# A minibinder against a clostridial MobA-like protein

The target was a MobA-like NTP transferase domain-containing protein from Clostridium.

Target sequence: MLKNSCININAIILAAGNSSRFNGNKLLSIYNEKPLAMHIIEKSFEVGFKEIILVTQYNELKEMLKDKDIKIIRNCMSNKGISYSIKLGLKECRNCDGVMFLVCDQPYISYKTMKDLIEIFKENPDRIISSKYCGKLRNPNIFPKKYFKELLELNGDMGGKSIILNDLDNVLEYEIKNELEVLDIDTKEDLNKINTLI

Starting binder sequence: MARFIYLPIGGRMISLKELFKKARELYREKYAGTEENTPDGLNAFLVRVYVDFYLFMSKNPDSPNPAKDFEKIAKKILSE

None of these binders was made or assayed, and every structure and outcome described is a computed prediction.

## The helices facing target L28–P35 and E60–M64

Set against the mutant N43S/V51W, the starting design was predicted to be by far the better binder, and it remained the incumbent. On binder helix 2, N43 had hydrogen-bonded to target S29 and the backbone of I30, while V51 lay against target E60 and M64. The mutant could not be placed reliably on the target. Serine may have been too short, or tryptophan too bulky.

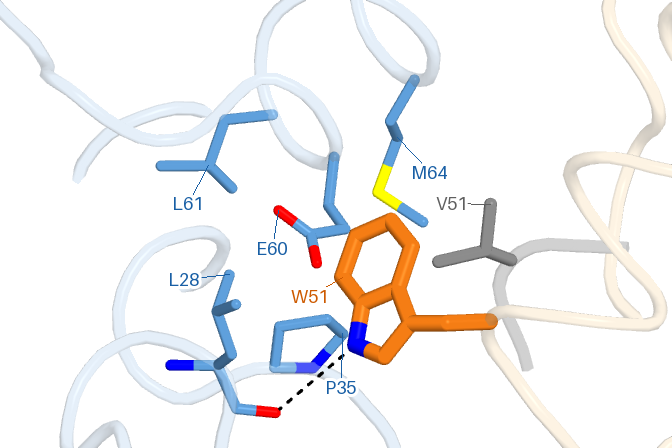
V51W near target L28, P35, E60 and M64, with the old side chain gray, the new one orange and target residues blue. Only one of the repeated predictions is pictured each time, with dashes for its possible hydrogen bonds; the text counts only contacts that most of the models share.

When introduced into the starting design, L16W/L55E severely impaired predicted binding. Binder L16, on helix 1, had rested against target E33, and L55, on helix 2, against target E63. No dependable complex emerged, but tryptophan could have crowded the first site, and a glutamate beside E63 would invite charge repulsion.

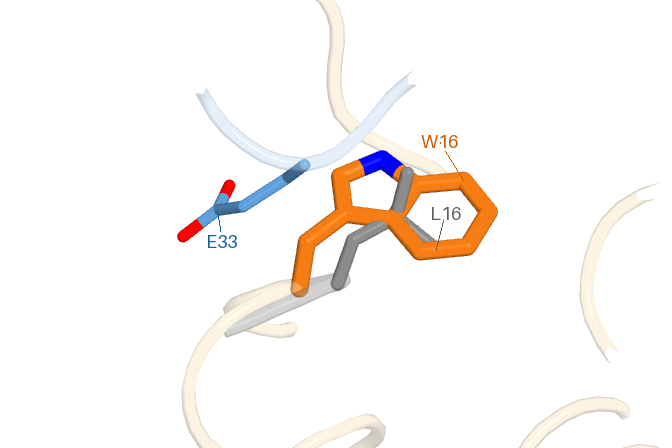
L16W beside target E33, with the mutant laid onto the incumbent's pose.

Y50L/V51I seemed to diminish computed affinity greatly. Binder Y50 had reached from helix 2 across target I30, K34, P35 and M64, next to the contacts of V51. The mutant's binding mode was unresolved. Leucine probably could not cover the same surface as the aromatic ring, although the larger isoleucine may also have contributed.

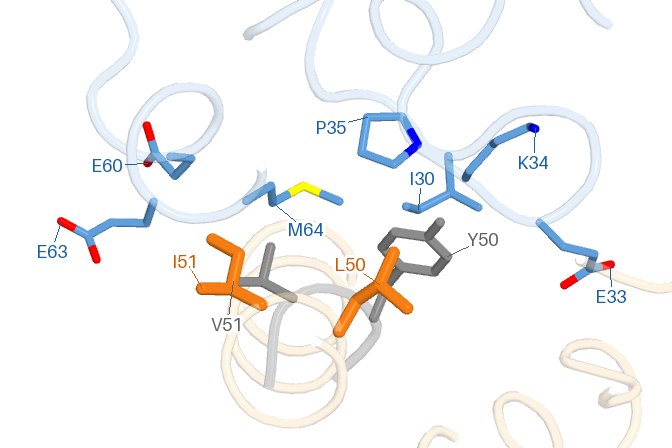
Y50L/V51I among target I30, K34, P35, E60 and M64.

P8L/L55I was predicted to be affinity-enhancing and became the incumbent. Binder position 8, in strand 1, made no persistent target contact as either residue. I55 kept the contact with target E63 and added M64, suggesting that its branching fitted this surface better. Elsewhere, binder I5 met target N32 and the backbone of binder Y6 hydrogen-bonded to target K34, while Y50 lost target I30. Either substitution could have produced the gain.

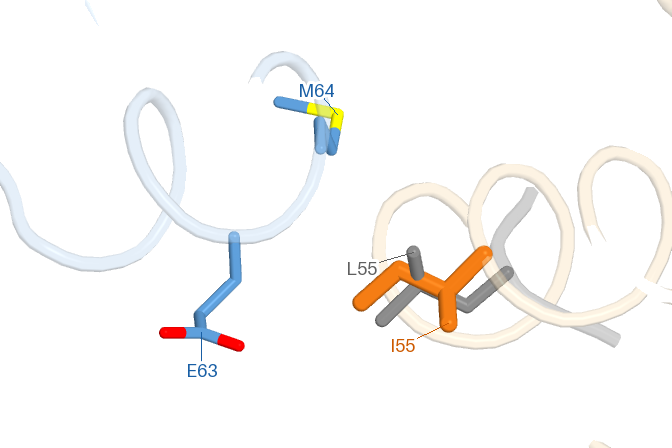
L55I against target E63 and M64.

With F20L/Y54M in place, predicted binding fell steeply. Binder F20, on helix 1, had covered target I30 and E33, and Y54, on helix 2, had lain against target M38, M64 and K68. Removing both rings plausibly cost packing, but there was no trustworthy structure to show how.

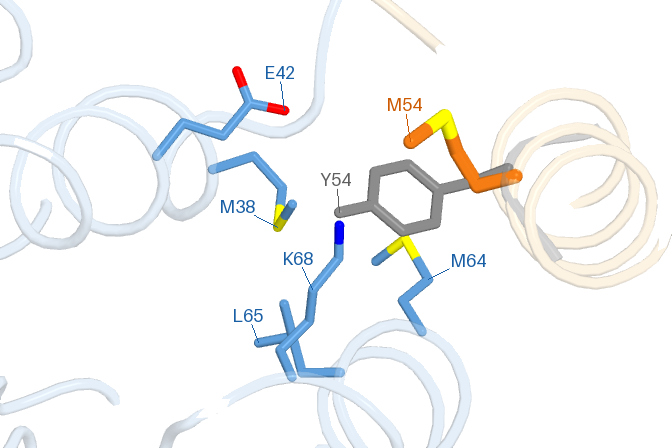
Y54M near target M38, M64 and K68, with the mutant laid onto the incumbent's pose.

The R3G/I55Y mutant was expected to bind far worse than the incumbent. Binder R3, in the N-terminal loop, had only grazed target I198, whereas I55 sat against target E63 and M64. The mutant's placement was uncertain; tyrosine may have been too large for that site, or glycine may have loosened the loop.

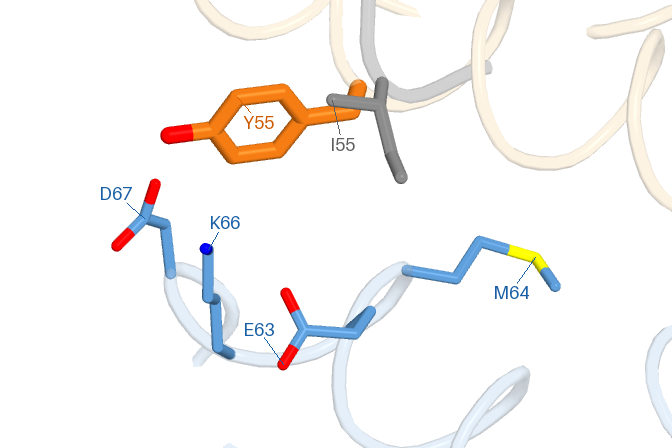
I55Y near target E63, M64, K66 and D67.

## The N-terminal loop and the patch around target L28

Had I5T/F70T been adopted, it would have roughly matched the incumbent in predicted binding; it was not carried forward. Binder I5 had touched target N32 and E33, whereas T5 hydrogen-bonded to the N32 backbone and leaned on K34. Position 70, on binder helix 3, had no lasting target contact before or after. New packing elsewhere came with losses, including the bond from binder N43 to target S29, so the changes may have cancelled.

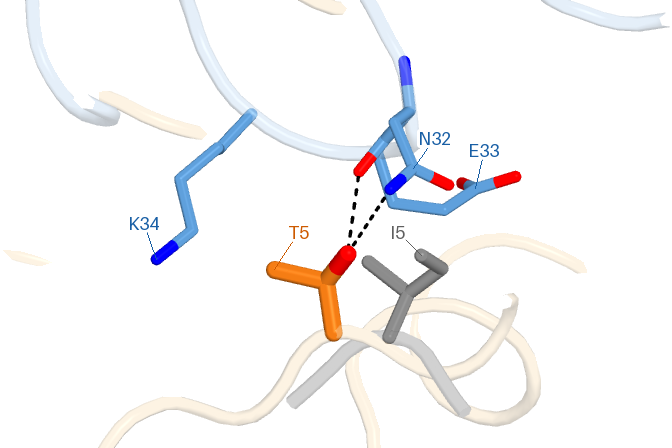
I5T beside target N32, E33 and K34.

Introduced together, I5S/K17R/E36K/A44K improved modelled binding, and this mutant became the incumbent. Binder S5 hydrogen-bonded to the backbone of target N32 and stayed against E33. On helix 1, K17 had by then no steady contact, and R17 only brushed target E33. Neither loop position 36 nor helix 2 position 44 engaged the target steadily in either form. The added positive charge may have complemented the target's glutamates. The serine bond alone was a doubtful explanation, since threonine had made it without a net gain.

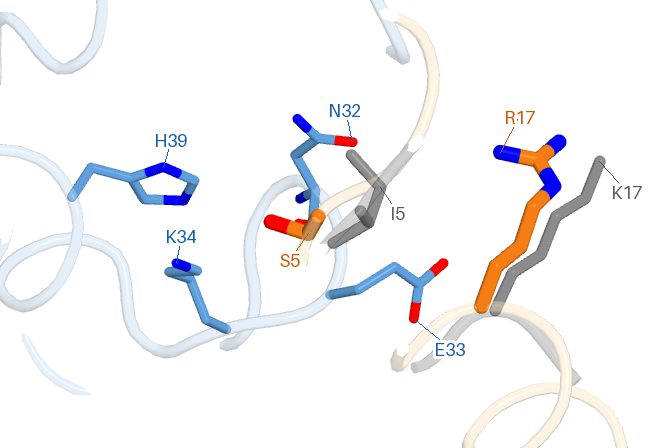
I5S/K17R near target N32, E33, K34 and H39.

S5G/V47F appeared to diminish predicted affinity. Glycine gave up the bond to target N32 and barely reached that loop. On binder helix 2, V47 had nestled against target L28 and I30; F47 kept L28 but exchanged I30 for P35 and E60. Binder V51 lost target E60, as though displaced by the ring, although binder F4 gained target Y108.

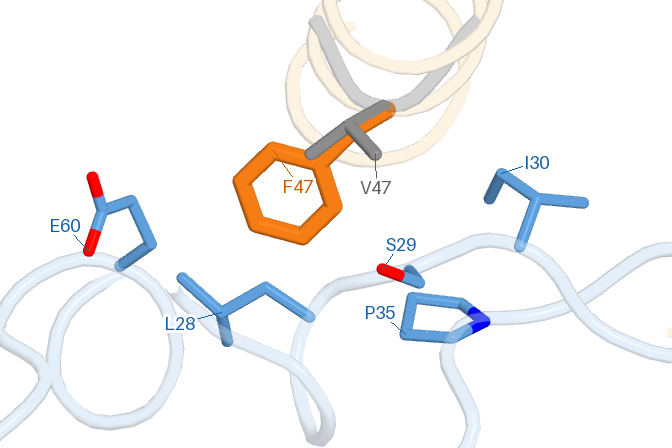
V47F among target L28, I30, P35 and E60.

V47N/Y54M was predicted to be strongly affinity-lowering. No reliable complex was obtained, but asparagine would have put a polar amide against hydrophobic target L28 and I30, and methionine removed the ring that had met target M38, M64 and K68. Y54M had now featured in two large losses, which cast suspicion on it without isolating it.

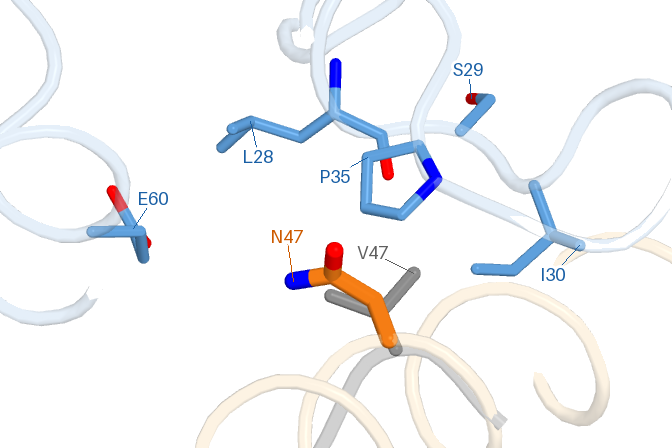
V47N near target L28, S29 and I30.

With S5V/V47I in place, computed binding stayed about level, and the incumbent was retained. Binder V5 touched target N32 and E33 but lacked serine's hydrogen bond, while I47 kept target L28 and I30 and added S29. Both changes may have been mild, or extra packing may have offset the lost bond.

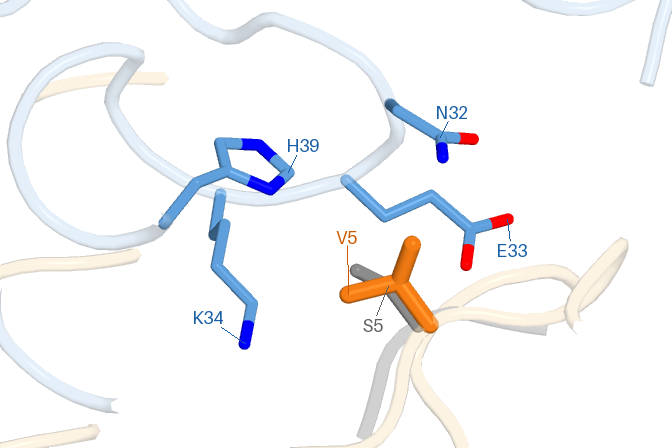
S5V beside target N32, E33, K34 and H39.

## Target E33 and K34

The R3S/F20N mutant was predicted to bind better and took over as the incumbent. Binder R3 had been just skimming target N32, whereas S3 formed a hydrogen bond through its backbone to target K34. Binder N20 replaced the ring's packing against target I30 and E33 with hydrogen bonds to the backbone and side chain of E33. Binder F4 gained target Y108 and Y50 gained target M38, while S5 lost its bond to target N32. An amide plausibly suited this polar loop in a way the earlier leucine could not, though the two substitutions were never separated.

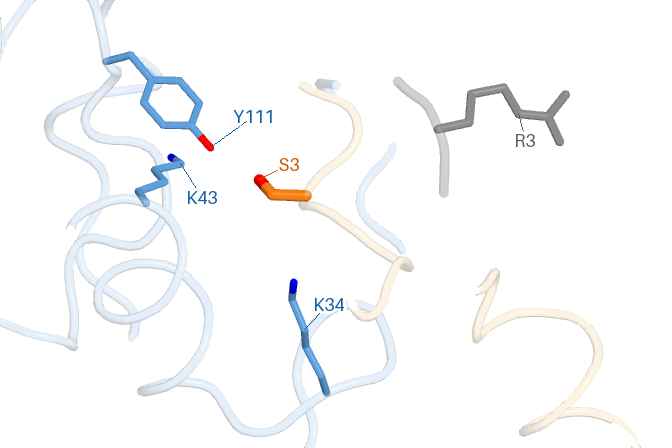
R3S near target K34, K43 and Y111, with the old binder laid onto the new pose.

## Helix 2 along target S29 and I30

Against L16I/N43R, the incumbent was predicted to remain much the better binder. Binder L16 had lain against target E33 and K34, and N43 had touched target S29 while bonding to the I30 backbone. The mutant found no convincing pose. Arginine was perhaps too long for that close polar contact, and isoleucine may have altered the fit of helix 1.

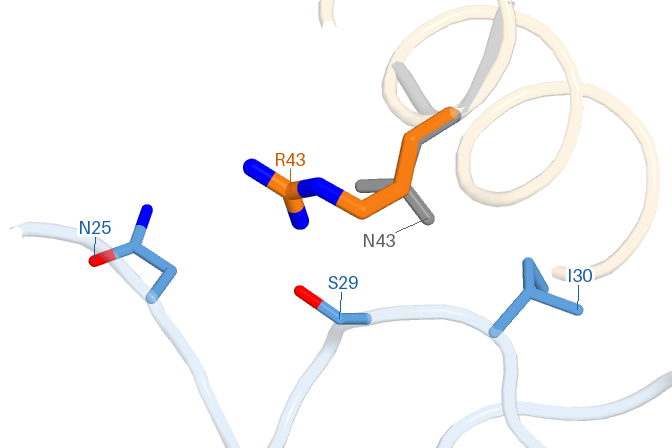
N43R near target N25, S29 and I30, with the mutant laid onto the incumbent's pose.

When introduced into the incumbent, G10R/V47F impaired predicted binding. Binder loop position 10 made no stable target contact either way. F47 kept target L28 and I30 and added P35 and E60, but binder V51 again lost E60, Y54 lost target K68, and S3 lost its bond to target K34. The ring seemed to gain contacts at the expense of the wider interface, although an effect of R10 could not be excluded.

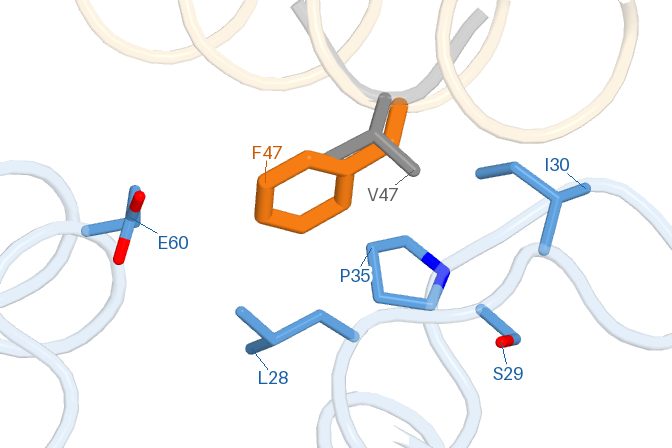
V47F against target L28, I30, P35 and E60.

N43W/I55K seemed to diminish modelled affinity drastically, and the mutant had no well-defined position on the target. Tryptophan was unlikely to reproduce the bond from binder N43 to the target I30 backbone. Lysine, despite a charge complementary to target E63, may have packed less well than isoleucine against M64.

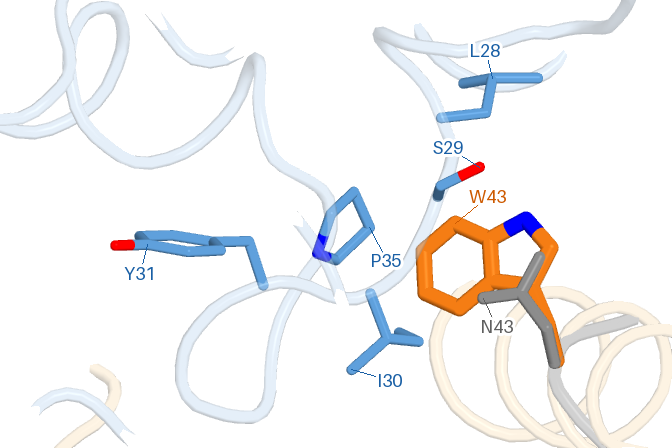
N43W near target L28, S29, I30 and Y31, with the mutant laid onto the incumbent's pose.

## The interface as a whole

The best design carried R3S/I5S/P8L/K17R/F20N/E36K/A44K/L55I. It was predicted to bind far better than the starting design, with a confidently modelled interface.

Final binder sequence: MASFSYLLIGGRMISLRELNKKARELYREKYAGTEKNTPDGLNKFLVRVYVDFYIFMSKNPDSPNPAKDFEKIAKKILSE

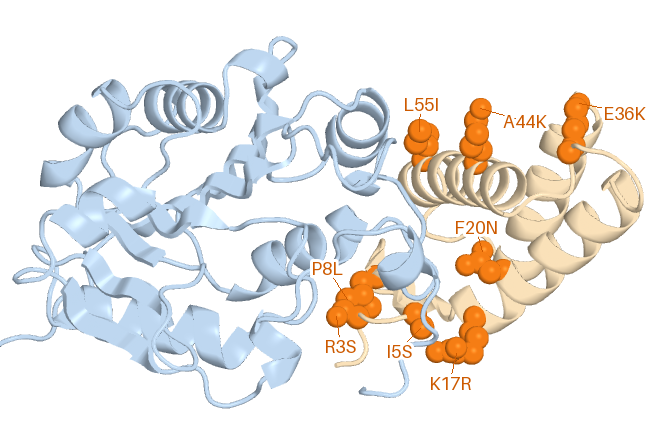
The final complex, with the target pale blue, the binder pale orange and side chains that differ from the start as orange spheres.

The predictions favored a closely fitted binder helix 2. It offered asparagine at 43 to the target I30 backbone, valine or isoleucine at 47 to target L28 and I30, and tyrosines at 50 and 54 to the surface around target M38 and M64. Compact V51 and I55 met target E60, E63 and M64, and binder D40, never varied, formed a salt bridge with target K188.

At the target's E33–K34 loop, the favored design added polar partners to the packing of binder L16. Its N20 hydrogen-bonded to E33, its R24 formed a salt bridge there, and its S3 and Y6 backbones bonded to K34. Binder position 5 tolerated several side chains.

The predictions disfavored mutants that replaced binder L16 or N43, removed the tyrosine at 50 or 54, enlarged 51, put phenylalanine or asparagine at 47, or placed a charged or aromatic residue at 55. Because every mutant combined substitutions, these preferences for single positions remained inferences.